Q: What is the target?

A: It is a GreA/GreB C-terminal domain-containing protein from Alkalilimnicola ehrlichii, named for a family of transcription elongation factors. The sequence may cover just one domain.

Q: Here is the target sequence: MSSSDVERLRPLLSVIERRNGGFKKAHLAALAGKLSVCREVSATAVPADIVTMNSLVAVQNLDSGEVYEFRLVFPGGYDAYGAYISVFSQLGSVLIGSKLGSVVALKSPKLQRLKVQEIRFQPEASGRFDL

And here is the starting 73-residue minibinder: QNYYDFLTEESRKENEEDLKELMDIFKELPKSKMSEEEKEEIKKALRILLRYYKNDEEIRKFIEKILSMLEKQ

The two are predicted to dock like this:
């Protein structure tokens, strides 16, 4: 993961964890665990095939064949031009740091398998280190 | 596509819930008994949120108020 993303996500998760005595949402606990064990690289060295914050990602539903496009945003963020998901959502929490071509599973409302089909915009690959 | 709508609706709902939770946490911060390490962590979290909410005047003012309180000793 980008060290910039870890440095921005960890304080947010830590605040939630400290005040609640843990995580009420299992996917946030999993995200915090991922951040604690991930290999960090500088934003200038992050591979272009890694999903980072503010990336525009196409995911393919392997059960339906449908392709969805989302921008991955911080809590309270939005995208004026298209669909977006929060990094603290079920999908967002597994997408952050995922490699192009990886498959993730969401269980709600029923099991769906989603493949990271394309990273259509990665801020770091586009020289946008201000995002 | 029904699952796409589910994902976008659930993400918007979760985003609003997470924001509310963070704001409630900051409203209820203890005025004492925070270590310097805890204060710095909370300040980092507030600065991150401020970057993404600077166009919402009410939320911006709230975050700035909490940051000012934490700078006082």
């Amino acid at each position: 993961m980008s060290s910039s993303d870890v440095e921005r996500l960890r304080p947010l998760l830590s605040v939630i964890e400290r005040r609640n005595g843990g995580f009420k949402k299992a996917h946030l606990a999993a995200l915090a665990g991922k951040l604690s064990v991930c290999r960090e690289v500088s934003a200038t060295a992050v591979p272009a095939d890694i999903v980072t914050m503010n990336s525009l990602v196409a995911v393919q539903n392997l059960d339906s064949g449908e392709v969805y496009e989302f921008r991955l945003v911080f809590p309270g963020g939005y995208d004026a031009y298209g669909a977006y998901i929060s990094v603290f959502s079920q999908l967002g929490s597994v997408l952050i740091g995922s490699k192009l071509g990886s498959v993730v599973a969401l269980k709600s409302p029923k099991l769906q398998r989603l493949k990271v089909q394309e990273i259509r915009f990665q801020p770091e690959a586009s020289g946008r280190f201000d995002l | 596509q029904n699952y796409y709508d589910f994902l976008t609706e659930e993400s918007r709902k979760e985003n609003e819930e997470d924001l509310k939770e963070l704001m409630d946490i900051f409203k209820e911060l203890p005025k004492s008994k925070m270590s310097e390490e805890e204060k710095e962590e909370i300040k980092k979290a507030l600065r991150i949120l401020l970057r993404y909410y600077k166009n919402d005047e009410e939320i911006r003012k709230f975050i700035e108020k909490i940051l000012s309180m934490l700078e006082k000793q």

Where do they meet?

A: The binder's first helix runs from the target's strand residues Y68, F70 and I85 to its helical residues V15, I16 and R19. The second helix lies against target R8, P11, L12 and F74. All structures and binding effects here are computed, and none is measured.

Q: Does R51W weaken binding?

A: No, predicted binding looks unaffected. Binder R51, in the second helix, hydrogen-bonds to the backbone of target D130 but sits near the like charge of target R8. Tryptophan makes no lasting contact, so losing a bond and relieving a repulsion may cancel out. The starting design stays.

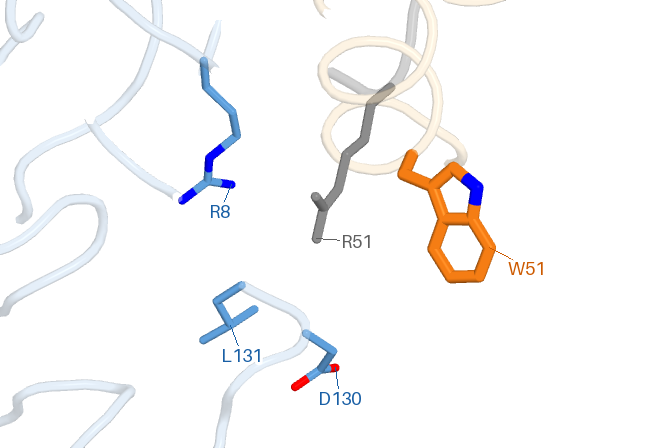
R51W near target R8, D130 and L131, with the old side chain gray, the new one orange and target residues blue. Only one of the repeated predictions is pictured each time, with dashes for its possible hydrogen bonds; the text goes by what most predictions agree on, which may be fewer bonds.

Q: What's the likely effect of E21L/I48V?

A: Likely a gain in binding. In the first helix, E21 hydrogen-bonds to target N20, whereas leucine rests against both N20 and I16, which may suit that partly nonpolar surface. In the second helix, the smaller V48 keeps target R8, L12 and F74 but gives up P11. Binder S32 and E38 also gain polar contacts with target R19. Neither substitution can take sole credit, and both carry forward.

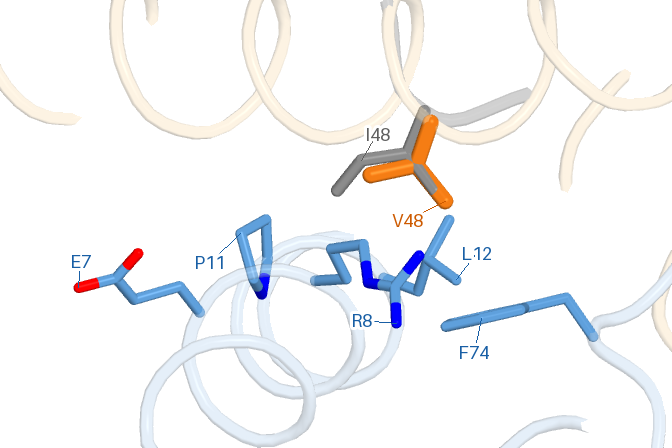
I48V with target R8, P11, L12 and F74.

Q: Were the binder to carry N15M, how would it fare against the best design so far?

A: Likely better. In the first helix, asparagine touches target S86 and hydrogen-bonds to the backbone of G76. Methionine trades that bond for broader contact with target P75, Y78, Y84 and S86. A flexible, nonpolar chain plausibly fits these proline and tyrosine rings better. N15M is kept.

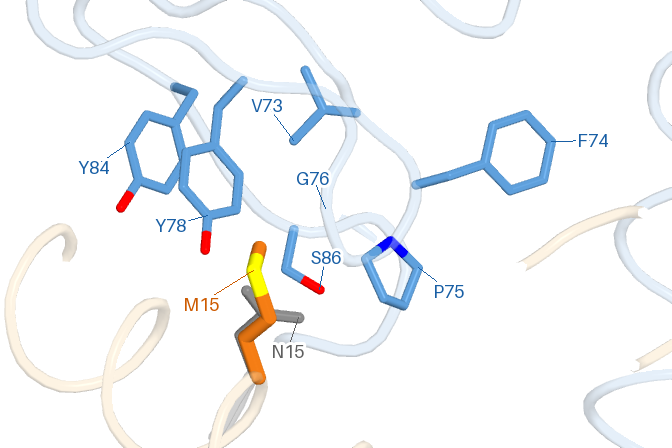
N15M with target P75, G76, Y78, Y84 and S86.

Q: Is D5S/N55R bad news for binding?

A: No, the prediction is neutral. Binder position 5, in the first helix, has no stable target contact either way. Loop residue 55 newly reaches target Y78 as arginine, while binder Y52 and Y53 lose contacts along the target's P75 to G77 loop. Gains and losses may balance, and the pair is not adopted.

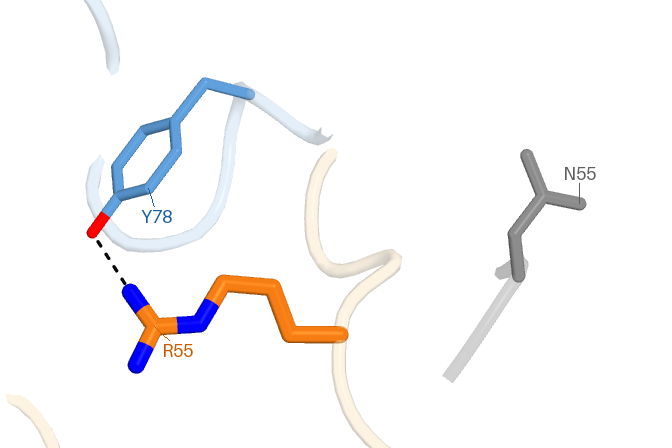
N55R beside target Y78, with the old binder overlaid on the new pose.

Q: Does E10R/Y52A weaken binding?

A: Yes, it is predicted to. Y52, in the second helix, hydrogen-bonds to target R8 and lies against F74, G76 and G77, a surface alanine only grazes. In the first helix, R10 adds hydrogen bonds to target Q90 and S108 where glutamate has no steady partner. The missing tyrosine seems the likelier cause, though this mutant cannot separate the two. Neither is kept.

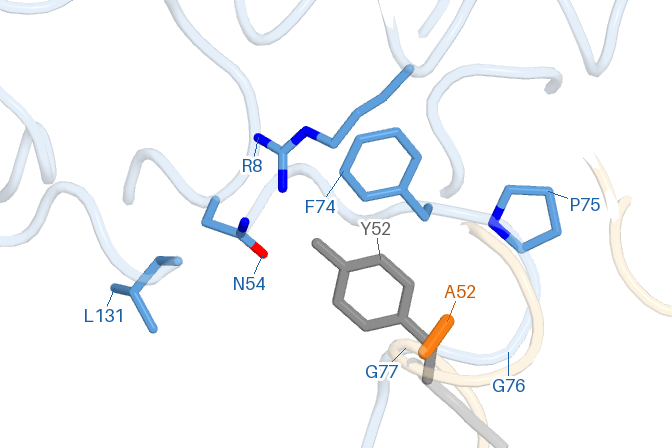
Y52A with target R8, F74, G76 and G77.

Q: What's the likely effect of N2S/M34Q?

A: Likely no real change. Position 2, in the first helix, holds no target contact before or after, and loop residue M34 only brushes target R19, which glutamine does not engage. Binder S32 and E38 lose their bonds to R19 at little apparent cost. The best design so far stands.

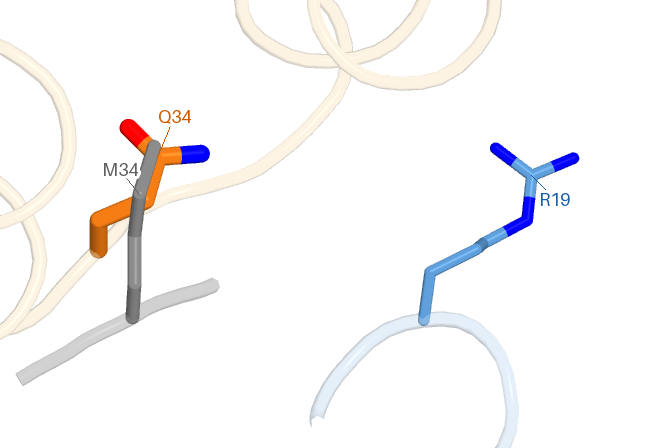
M34Q near target R19.

Q: How would a binder carrying I25A fare against the best design so far?

A: Likely far worse. I25, in the first helix, sits against target V15 and R19. Alanine still touches both, so the list of partners does not explain the drop. A lone methyl probably fills the space much less well than branched isoleucine. Neighboring binder L21 also loses target N20.

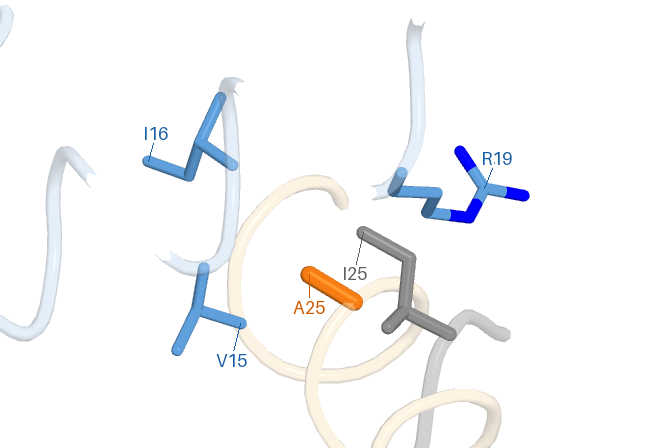
I25A with target V15, I16 and R19.

Q: Is S11G bad news for binding?

A: Yes, predicted binding suffers. S11, in the first helix, nestles against target I85 and hydrogen-bonds to the backbone of S86. Glycine loses both interactions and only skims the surface. The hydroxyl probably ties the helix to this target strand, and glycine may also make the helix less stable.

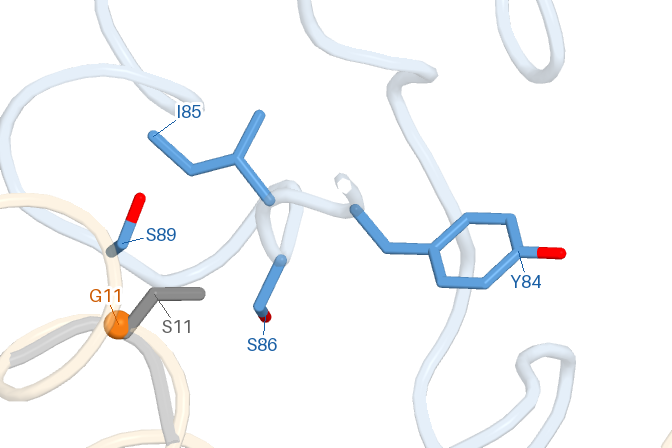
S11G with target I85, S86 and S89.

Q: Does Y52S weaken binding?

A: Yes, in the prediction it does. Serine keeps the hydrogen bond to target R8 and contact with F74, but loses G76 and G77. The binder shifts, and its Y3, Y4 and F6 each lose a contact. Perhaps so short a side chain can reach R8 only at the expense of the fit elsewhere.

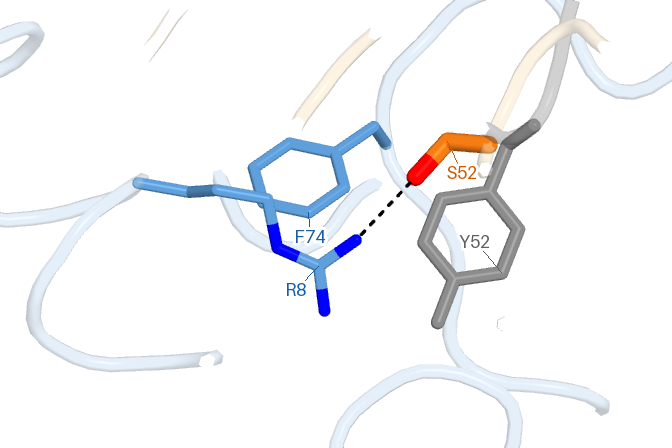
Y52S with target R8 and F74, with the old binder overlaid on the new pose.

Q: What's the likely effect of V48F?

A: Likely a large loss in binding. Valine fits among target R8, L12 and F74, while phenylalanine loses L12. Across the interface, binder Y4, F6 and S11 lose contacts too. Since this spot accommodates isoleucine and valine, the ring is probably too bulky to let the helices settle.

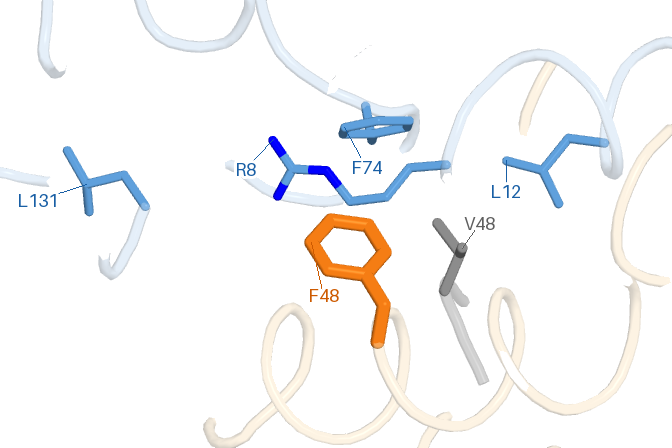
V48F with target R8, L12, F74 and L131.

Q: Were the binder to carry Q1R/S11R, how would it compare with the best design so far?

A: Likely far worse. At the binder's tip, Q1R loses only a glancing touch with target E66. R11 keeps target I85 and reaches F70, but bonds to the backbone of G82 instead of S86, and the binder moves. Crowding at position 11 is a reasonable inference, although the pair leaves it unproven.

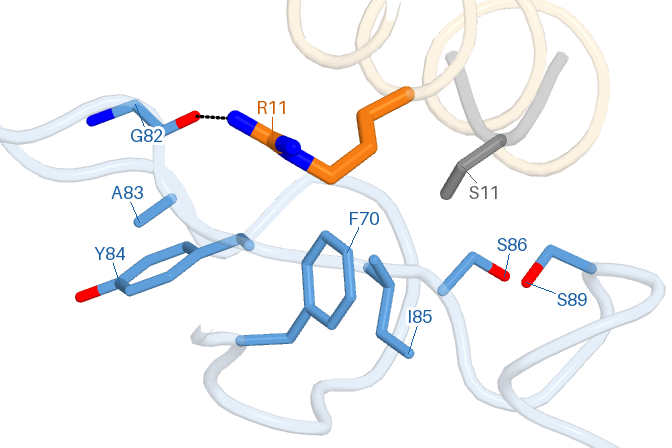
S11R with target F70, G82, I85 and S86.

Q: Is N55R on its own bad news for binding?

A: No, good news: predicted binding rises. Where asparagine has no lasting contact, arginine lies against target Y78 and hydrogen-bonds to Y84. Its long chain and flat, charged tip suit tyrosines. Binder E14 also gains a salt bridge with target K25, although binder M15 loses both tyrosines. The contacts do not explain why the pairing with D5S is neutral. N55R joins E21L, I48V and N15M in the best design so far.

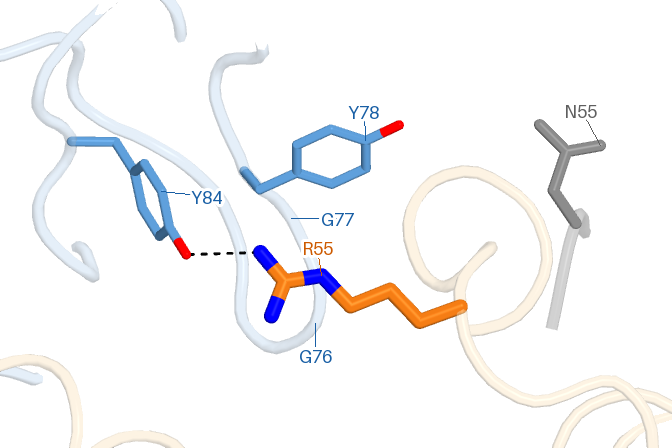
N55R with target Y78 and Y84, with the old binder overlaid on the new pose.

Q: Does Y52A alone weaken binding?

A: Yes, the predicted loss is large. In this design, Y52 hydrogen-bonds to target R8 and rests against F74 and L131, while alanine scarcely reaches the target. With no accompanying substitution, the loss now traces to removing the tyrosine side chain.

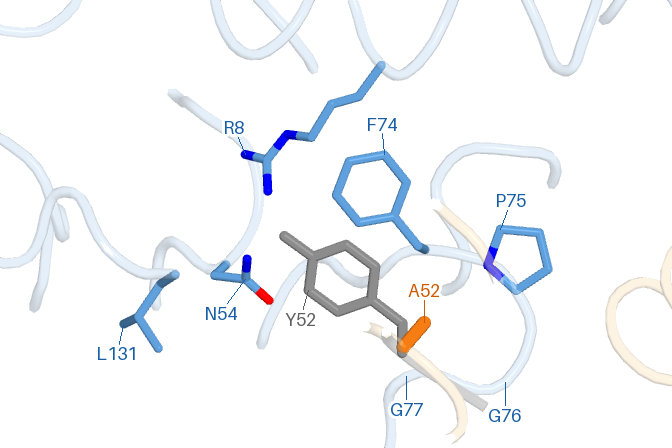
Y52A with target R8, F74 and L131.

Q: What's the likely effect of N2S/I25A?

A: Likely a large loss in binding. Position 2 again has no steady partner. A25 still meets target V15 and R19, but the binder sits differently. Given the result for I25A alone, reduced bulk at position 25 is the probable cause.

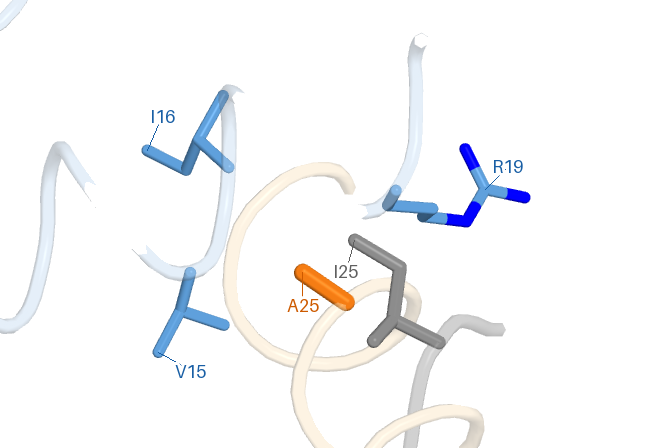
I25A beside target V15, I16 and R19.

Q: How would a binder with S11A fare against the best design so far?

A: Likely far worse. Alanine preserves contact with target I85 but cannot bond to the S86 backbone. Alanine favors helices, so flexibility alone is a poor explanation at this position. Glycine, arginine and alanine all lose that one hydrogen bond, which points to serine's hydroxyl.

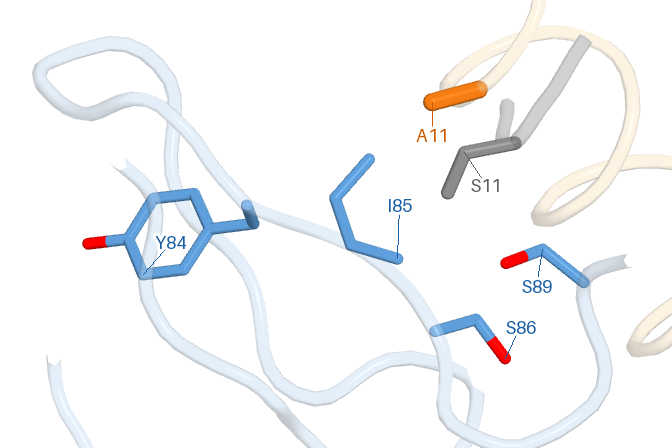
S11A with target Y84, I85, S86 and S89.

Q: Is Y53A bad news for binding?

A: Yes, binding is expected to suffer. Y53, in the loop after the second helix, covers target G76, which alanine hardly reaches. Glycine leaves its backbone exposed, and a flat ring may be a good match for it. The mutant also loses the salt bridge from binder E14 to target K25.

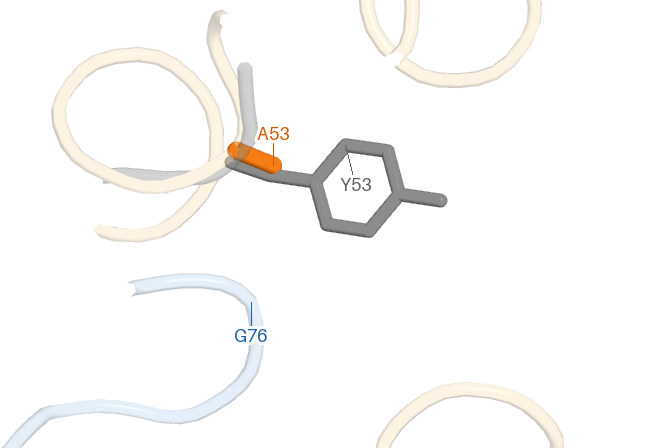
Y53A beside target G76.

Q: Does L7F weaken binding?

A: Yes, predicted binding falls sharply. L7, in the first helix, tucks among target Y68, F70 and L91. Phenylalanine keeps these and adds I85, but binder Y3, Y4 and F6 lose target Q112, F70 and S108, respectively. The larger ring may prop this end of the helix away from the surface.

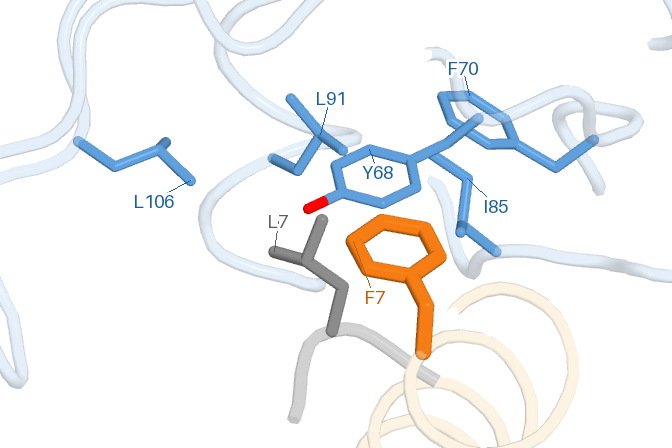
L7F with target Y68, F70, I85 and L91.

Q: What's the likely effect of I25A alone, now that N55R is present?

A: Likely a large loss again. Alanine retains target V15 and R19, yet the binder shifts and its distant Y4 and F6 lose contacts. Isoleucine's bulk seems to help seat the whole helix, with or without R55.

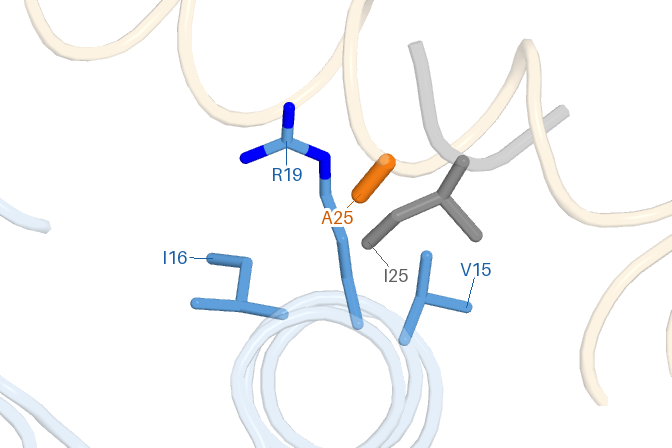
I25A among target V15, I16 and R19.

Q: Were the binder to carry Y52F, how would it fare against the best design so far?

A: Likely far worse. Phenylalanine keeps target F74 and touches G76 and G77, but loses L131 and the hydrogen bond to R8. A ring alone therefore seems insufficient. Serine keeps that bond and still falls short on an earlier design, suggesting that this position needs both the hydroxyl and the ring that places it.

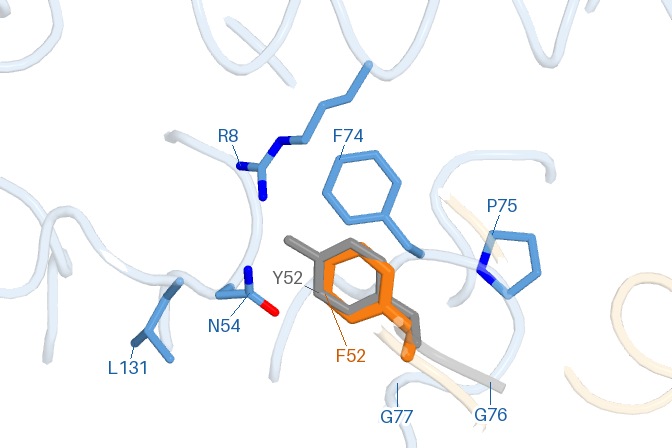
Y52F with target R8, F74, G76, G77 and L131.

Q: Which design comes out best overall?

A: The N15M/E21L/I48V/N55R mutant, which has a confidently modelled interface and is predicted to bind far better than the start. Its sequence is: QNYYDFLTEESRKEMEEDLKLLMDIFKELPKSKMSEEEKEEIKKALRVLLRYYKRDEEIRKFIEKILSMLEKQ

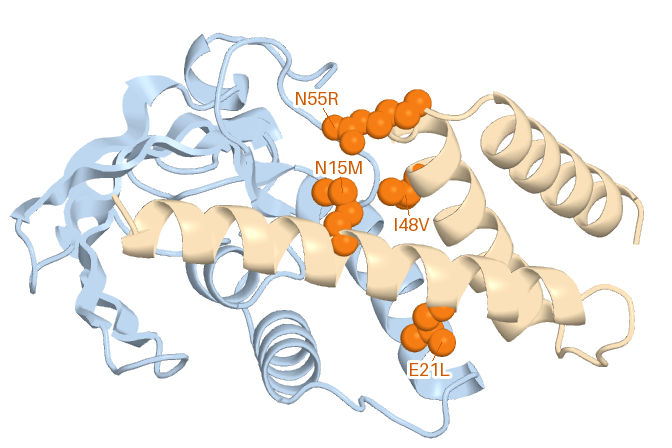
The final complex, with the target pale blue, the binder pale orange and the side chains of N15M/E21L/I48V/N55R as orange spheres.

Q: What does this target want from a binder?

A: The predictions favor two precisely placed hydroxyls: binder S11 against the backbone of target S86, and binder Y52 reaching target R8 beside F74. They also favor aliphatic side chains of fitting size, with leucine at 7 against target Y68 and F70, isoleucine at 25 against V15 and R19, and valine at 48 between L12 and F74. Valine's benefit appears only together with leucine at 21, beside target I16. Around the target's P75 to Y78 loop, they prefer methionine at binder position 15, tyrosine at 53 and arginine at 55.

They disfavor phenylalanine at 7 or 48, alanine at 25 or 53, and every replacement tried at 11 and 52. Substitutions at positions 2, 5 and 34, which have little or no target contact, bring no evident gain in the pairs tried.